# A minibinder against a DUF1643 protein from Exiguobacterium

A phenylalanine in a loop of the target, a DUF1643 domain-containing protein from Exiguobacterium, lies against helices 3 and 5 of an 89-residue minibinder. Nearby, binder helix 2 meets a target helix bearing arginine and leucine. Every structure and binding effect described here is computed, and none is measured.

Target sequence: MTQPDRSSLTIEESSIRVQTTFDEAKTKRYLRSYIFDDVTDGAHIAALIYTPRTTDAFLSGTTTQRAYNLMKKHVEGPIKQYDIISLMPDLLVSEDLPFAQASFDELNYEFIEETLRRVKETNGVVLCGWGSPGRLMHHLPAYEKLFDQYADILYCSGITSKGEPNHLRLTVDDSPMITYPDMKLKAKKLKRK

Starting binder: MSIFDQIIEGMKEAHRKMAAGEINYEEFMDEVQDVILSFDLTPNQKIVLFRMYHMIAVRMKGKTDDEQEKIIEEAGKNKEIRDAFDKGA

A model of the two together, with the target as the first chain:
Amino acid sequence: MTQPDRSSLTIEESSIRVQTTFDEAKTKRYLRSYIFDDVTDGAHIAALIYTPRTTDAFLSGTTTQRAYNLMKKHVEGPIKQYDIISLMPDLLVSEDLPFAQASFDELNYEFIEETLRRVKETNGVVLCGWGSPGRLMHHLPAYEKLFDQYADILYCSGITSKGEPNHLRLTVDDSPMITYPDMKLKAKKLKRK
Amino acid sequence: MSIFDQIIEGMKEAHRKMAAGEINYEEFMDEVQDVILSFDLTPNQKIVLFRMYHMIAVRMKGKTDDEQEKIIEEAGKNKEIRDAFDKGA
Repeated sequence: MTQPDRSSLTIEESSIRVQTTFDEAKTKRYLRSYIFDDVTDGAHIAALIYTPRTTDAFLSGTTTQRAYNLMKKHVEGPIKQYDIISLMPDLLVSEDLPFAQASFDELNYEFIEETLRRVKETNGVVLCGWGSPGRLMHHLPAYEKLFDQYADILYCSGITSKGEPNHLRLTVDDSPMITYPDMKLKAKKLKRK
Repeated sequence: MSIFDQIIEGMKEAHRKMAAGEINYEEFMDEVQDVILSFDLTPNQKIVLFRMYHMIAVRMKGKTDDEQEKIIEEAGKNKEIRDAFDKGA
């Protein structure tokens, strides 16, 4: 048995920075970013989910990886940054979560809007995956206006029986990229039944 | 009966259906959302209900039907939640 020949091998090197933005108490996550530092010019893409999970990590997130793979097929050129944003930033509601100060989270809205702007400016796409529970947040006037403004970059991989984007966990390699306007049209037809 | 009380009663009824095997957990969640959306609520009232809904969902995990019913009942009596809902109006 001969030793394998290594003289024809090529090494390619790349790096990914992972940044996560929390509030001070770490009860909310506003943004998770995967930054591809060796990409000089590239698209910004995002997944927009219902609520974050504390266990979402690059290495353990098959749902996050499938969403990335689907979006990459629909973007020309390299990806510079991949963001995870949420309709509601709460990590998990605990018994200690205060209700007396409950209000629309304007900082979370700002992170969403800034991400949508960067995605649009770089010809990226956003995959919406908040599932049926997200309809309570999705139909808030601020979000309806925002998503109508950015409708040309918003997609989903499927539509729930309640007319919302399928949860990202349902994304597979050959899922469609349904546009936000088409999703709204299909949602109207479901309500007629 | 207040709007908040009507929402809690709707949650209890959806839970009764789930405990009886008439609907599954996904259908339970959909019914609760339908109850909430049947009212003309302010954005802040909706945020209060989302936090309450998540708190209930976290607490219900791994619990018996009787324990889950008690969790919903206790949320409906929670003064902080009720005051926040009324303040959001």

## The target's loops and the neighbouring helix

Aspartate in place of Asn44, early in binder helix 3, is predicted to be harmless but is not kept. Both side chains rest on target Ser103 and hydrogen-bond to the backbone of target Phe104, so their shared shape may matter more than charge.

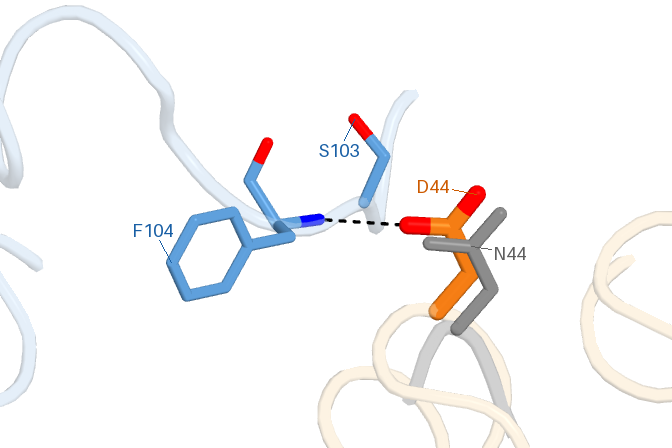
Aspartate in place of Asn44 beside target Ser103 and Phe104, with the old side chain gray, the new one orange and target residues blue. Dashes in these pictures mark polar contacts in a single prediction; only those that persist from model to model count as bonds in the text.

A mutant with leucine in place of Gln33 on helix 2, plus isoleucine in place of Phe50 and phenylalanine in place of His54 on helix 3, ranks worse. Binder Ile50 gains target Leu136 and Met137, but positions 33 and 54 give up hydrogen bonds to target Arg135 and Tyr50, respectively. The added nonpolar contact may not repay those losses.

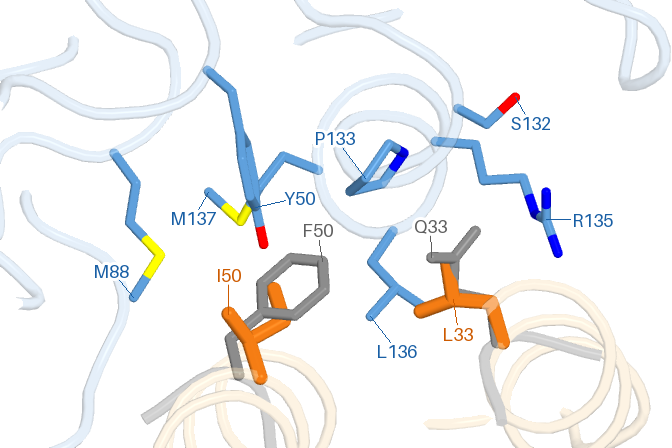
Isoleucine in place of Phe50 and leucine in place of Gln33, with target Met88, Arg135, Leu136 and Met137.

Valine in place of Asp30, phenylalanine in place of Ile47 and glutamine in place of Glu80, on helices 2, 3 and 5, are together expected to hurt. The new ring reaches target Met88, but position 30 loses its backbone hydrogen bond with target Arg135, and position 80 stops bonding to the backbone of target Phe99 and Ala100. No single substitution can be blamed.

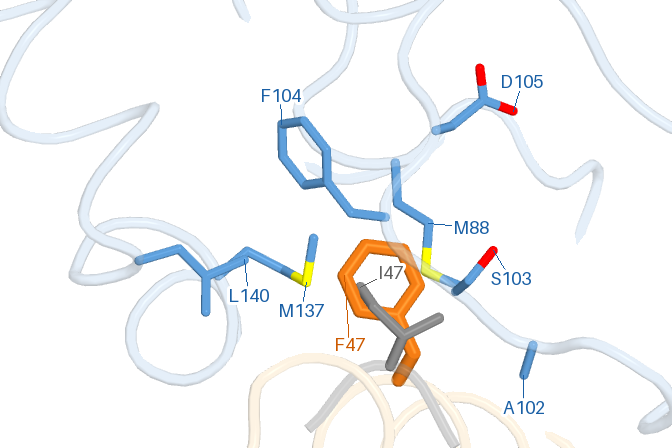
Phenylalanine in place of Ile47, among target Met88, Ala102, Phe104 and Met137.

With serine in place of Asn44, tryptophan in place of Lys46 and isoleucine in place of Glu80, the binder is inferior by the score. It sits differently on the target: Lys46 lies against target Leu140, whereas the bulky tryptophan meets target Leu92 and Phe99. Binder positions 44 and 80 keep no lasting contact.

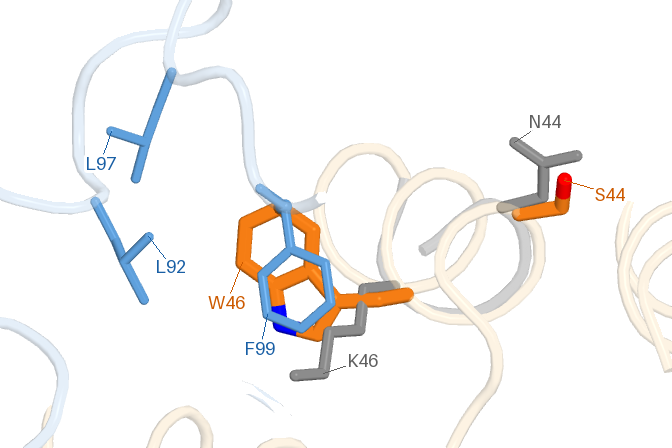
Tryptophan in place of Lys46 and serine in place of Asn44, with the old binder laid onto the new pose near target Leu92, Leu97 and Phe99.

## Around target Asp90 and Phe99

Combining serine in place of Asn44, asparagine in place of Arg51 and isoleucine in place of Ala84 is predicted to be harmful. Position 51, in helix 3, trades a salt bridge with target Asp90 for a hydrogen bond to the backbone of target Gln101. Binder Ser44 disengages, and binder Glu80 and Ile84 come away from target Phe99. New polar contacts along helix 2 apparently do not compensate.

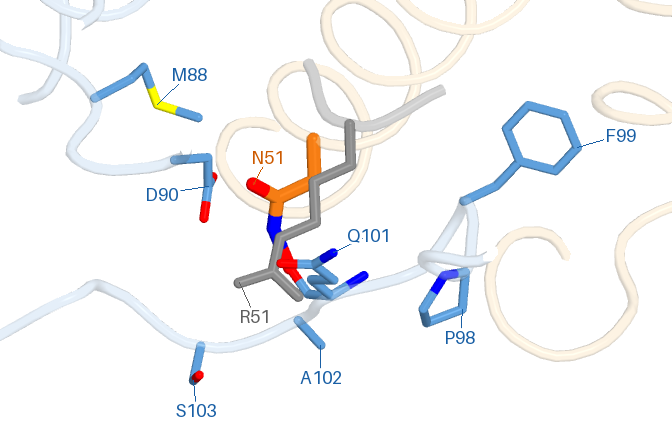
Asparagine in place of Arg51, with target Asp90, Phe99 and Gln101.

Tyrosine in place of Arg51 ranks far better, and this mutant replaces the starting binder as the best design so far. The tyrosine hydrogen-bonds to target Asp90 and lies against target Leu97, Pro98, Phe99 and Ala102, while binder Phe50 gains target Asp90 and Leu92. Arginine holds a positive charge near target Lys28, so the neutral ring probably relieves repulsion while still giving the aspartate a partner. The gain comes despite binder Glu80 losing its hydrogen bonds to the target backbone.

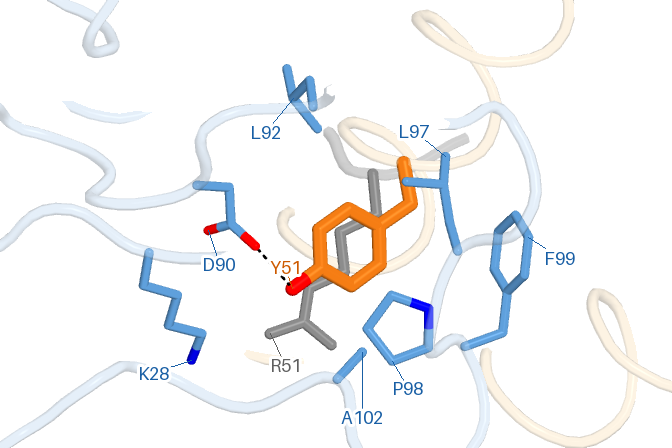
Tyrosine in place of Arg51, with target Lys28, Asp90, Leu97 and Phe99.

On this new background, leucine in place of Ile81 in helix 5 is expected to hurt. Either isomer touches target Phe99, but binder Asn44 loses target Ser103 and Phe104, even as binder His54 gains a hydrogen bond to target Tyr50. The altered branching may shift how helix 3 is seated.

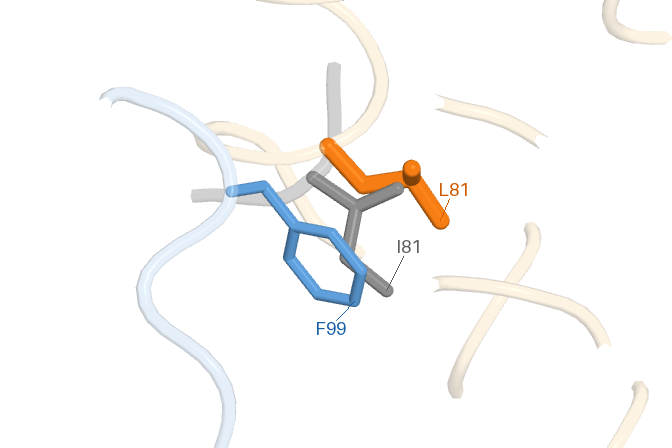
Leucine in place of Ile81, beside target Phe99.

A mutant carrying glutamate in place of Asp34, serine in place of Asn44 and valine in place of Glu80 ranks worse. On helix 2, Glu34 keeps the salt bridge with target Arg135 but loses the one with target Lys162. Serine and valine only graze the target, perhaps being too short to maintain the hydrogen bond to its Phe104 and the packing against its Phe99.

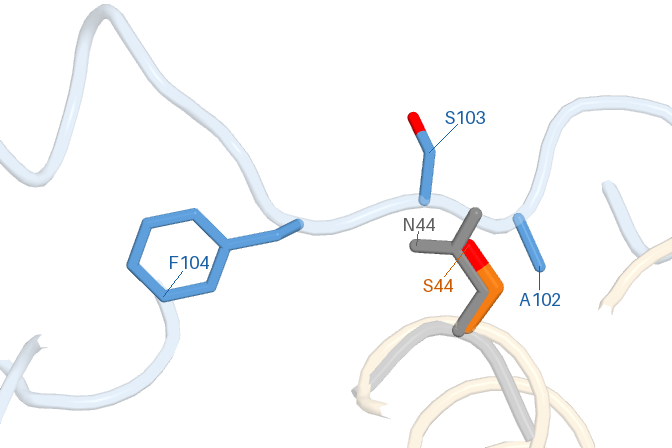
Serine in place of Asn44, with target Ala102, Ser103 and Phe104.

Histidine in place of Val58, late in helix 3, leaves the ranking about level and is not kept. It makes fuller contact with target Glu95 than valine does, while binder His54 loses target Leu97, possibly an even exchange.

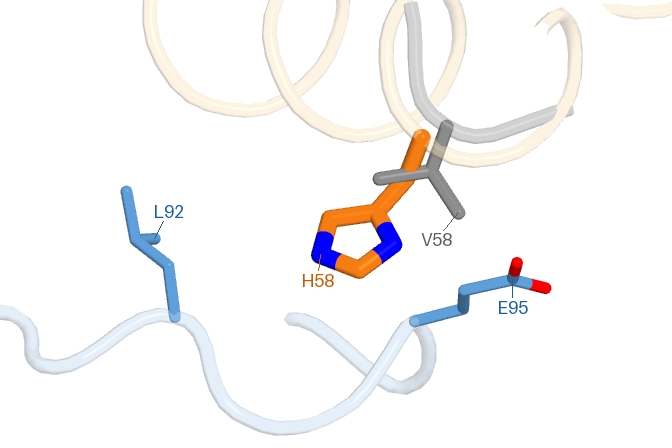
Histidine in place of Val58, near target Leu92 and Glu95.

## From target Met88 to Arg135

Tryptophan in place of Asp34, arginine in place of Phe50 and tyrosine in place of Met55 are predicted to be very harmful. No reliable bound arrangement emerges, so the new contacts are unknown. Plausible causes are removing the salt bridges to target Arg135 and Lys162, and putting a charge where the phenyl ring meets target Met88, Leu92 and Met137.

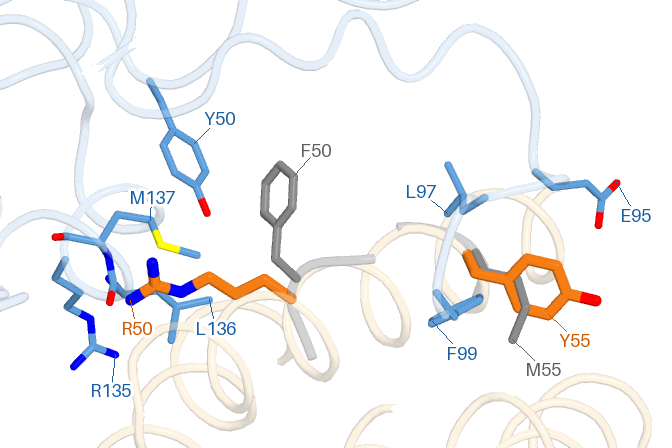
Arginine in place of Phe50 and tyrosine in place of Met55, laid onto the earlier design's pose near target Tyr50, Phe99 and Met137.

Serine in place of Asp34, valine in place of Leu37 and histidine in place of Phe50 give a mutant far inferior by the score. Binder Ser34 offers only a hydrogen bond to target Arg135 instead of salt bridges, while Val37 retains target Arg135 and Leu136. The histidine hydrogen-bonds to target Tyr50 but loses target Thr51 and Asp90. Both the missing charge and the more polar ring could contribute.

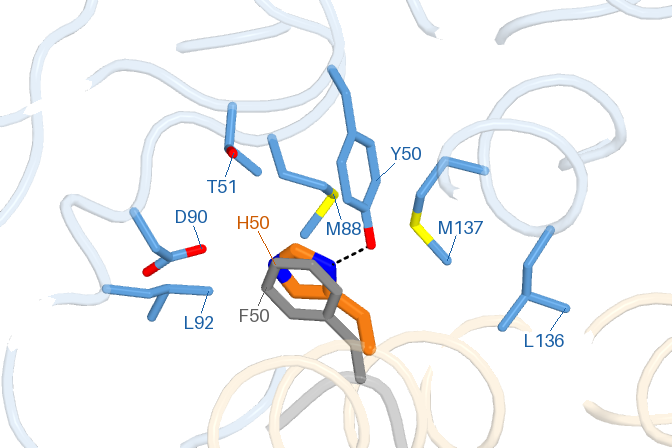
Histidine in place of Phe50, among target Tyr50, Met88, Leu92 and Met137.

Lysine in place of Gln33, alone, ranks far worse. The glutamine touches target Pro133, whereas lysine finds no stable partner, and binder Lys46 loses target Leu136. These small losses hardly explain so large a drop, though repulsion from target Arg135 might.

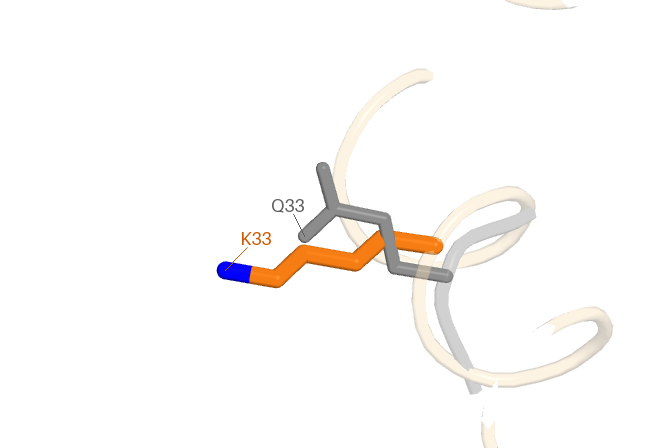
Lysine in place of Gln33, with the old binder laid onto the new pose and no target residue close enough to draw.

Together, methionine in place of Lys46, valine in place of Ile47 and leucine in place of Tyr53 rank better, and all three helix 3 substitutions join Tyr51 in the best design so far. Binder Met46 keeps target Leu136 and Leu140, nonpolar neighbours that may suit it better than they suit lysine. The smaller Val47 lets go of target Phe104 and Met137, and Leu53 brushes target Leu136 where tyrosine has no regular contact. Binder Gln33 now lies along target Arg135 and Leu136 and hydrogen-bonds to the backbone of target Ser132. The credit belongs to the combination.

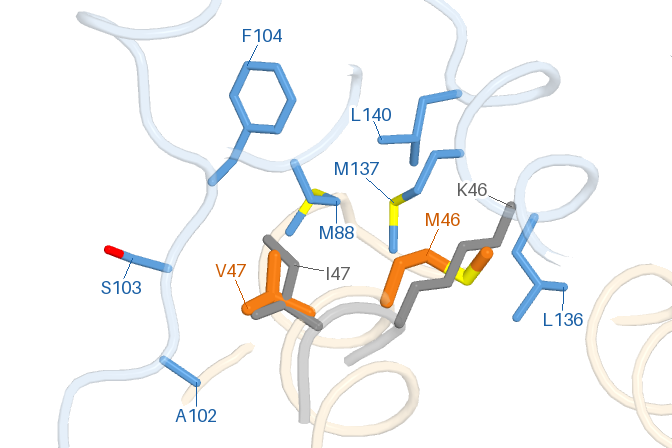
Valine in place of Ile47 and methionine in place of Lys46, with target Met88, Ala102, Leu136 and Leu140.

## Target Leu92 and the rim of the site

A mutant with tyrosine in place of Leu37, serine in place of Asn44 and tryptophan in place of His54 is expected to hurt greatly. Tryptophan keeps histidine's partners, target Leu92 and Leu97. Binder Tyr37, however, loses target Arg135 and Leu136, and Ser44 lacks the hydrogen bond to target Phe104, suggesting a looser fit along both binder helices.

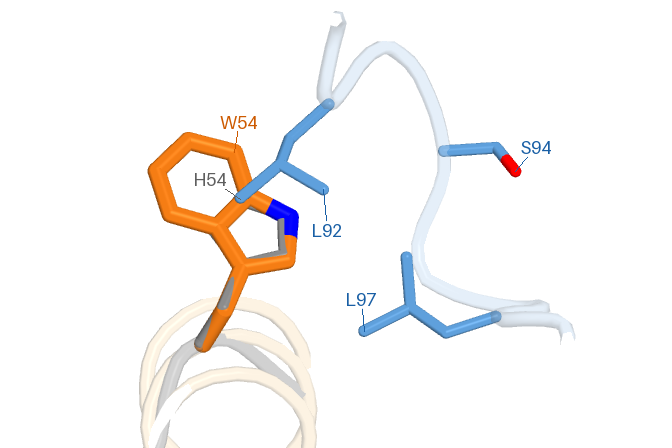
Tryptophan in place of His54, with target Leu92, Ser94 and Leu97.

Tyrosine in place of Phe50, lysine in place of Arg59 and arginine in place of Lys87 are predicted to be harmless overall and are not carried forward. The new ring keeps all of phenylalanine's neighbours. Position 59 on helix 3 loses its salt bridge to target Glu95, and position 87 on helix 5 its hydrogen bond to the backbone of target Ala100, so these links may be dispensable.

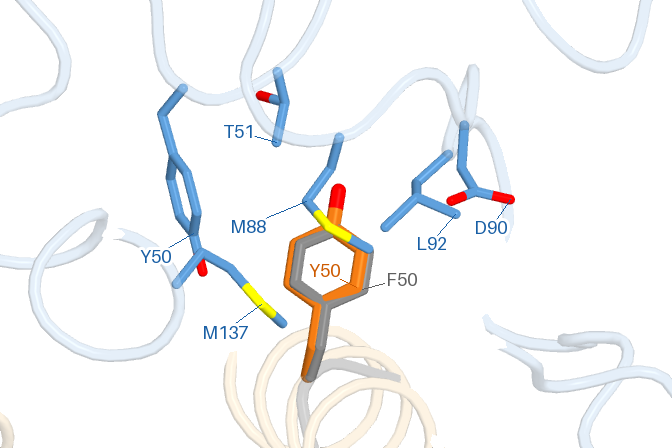
Tyrosine in place of binder Phe50, among target Tyr50, Met88, Asp90 and Leu92.

Leucine in place of Glu26 on helix 2 ranks about the same and is not kept. Glutamate only skims target Ser132 and leucine makes no persistent contact, as suits a peripheral position, although binder Asp30 gains a hydrogen bond to that serine.

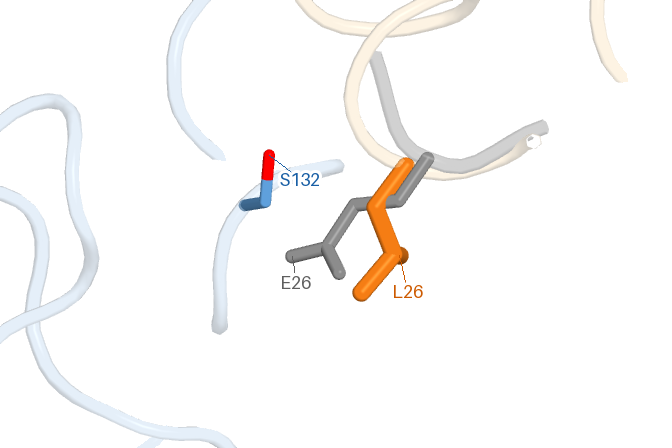
Leucine in place of Glu26, near target Ser132.

Glycine in place of Ala84 on helix 5 is expected neither to help nor to hurt, and alanine stays. Without the methyl group, contact with target Phe99 fades, and binder Val48 also leaves that ring. This part of the packing seems to contribute little.

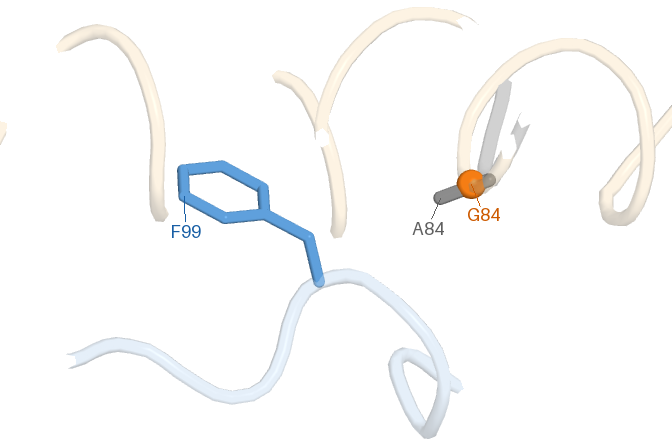
Glycine in place of Ala84, beside target Phe99.

## The whole interface

The best design overall carries Met46, Val47, Tyr51 and Leu53. It ranks far better than the starting binder, and its interface is predicted with confidence.

Final binder: MSIFDQIIEGMKEAHRKMAAGEINYEEFMDEVQDVILSFDLTPNQMVVLFYMLHMIAVRMKGKTDDEQEKIIEEAGKNKEIRDAFDKGA

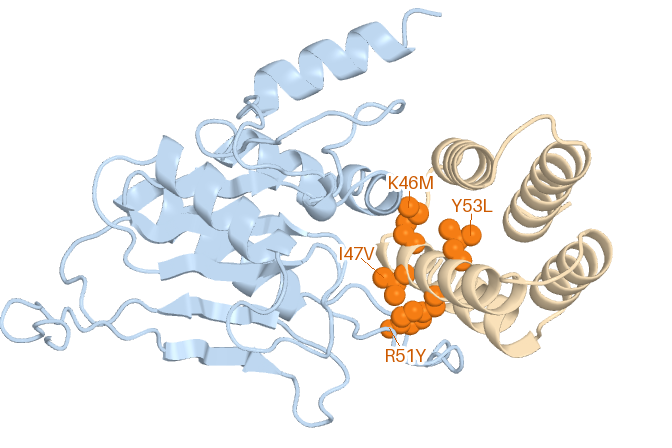
The final complex, with the target pale blue, the binder pale orange and side chains that differ from the start as orange spheres.

The predictions favor a binder centred on helix 3. The clearest preference is for tyrosine at position 51, bonding to target Asp90 and lining the loop around target Phe99. Beside it, phenylalanine or tyrosine at 50 suits the surface formed by target Met88, Leu92 and Met137, and Met46, Val47 and Leu53 are favored as a set. Asparagine or aspartate at 44 reaches the backbone of target Phe104, and isoleucine at 81 is preferred to leucine against target Phe99. On helix 2, the favored arrangement keeps Gln33 and Leu37 against target Arg135 and Leu136, with Asp34 pairing with target Arg135 and Lys162.

The predictions disfavor lysine at binder position 33 and arginine at 51. Serine at 44, replacement of Asp34 or Leu37, and isoleucine, histidine or arginine at 50 also look best avoided, though each appears only alongside other substitutions.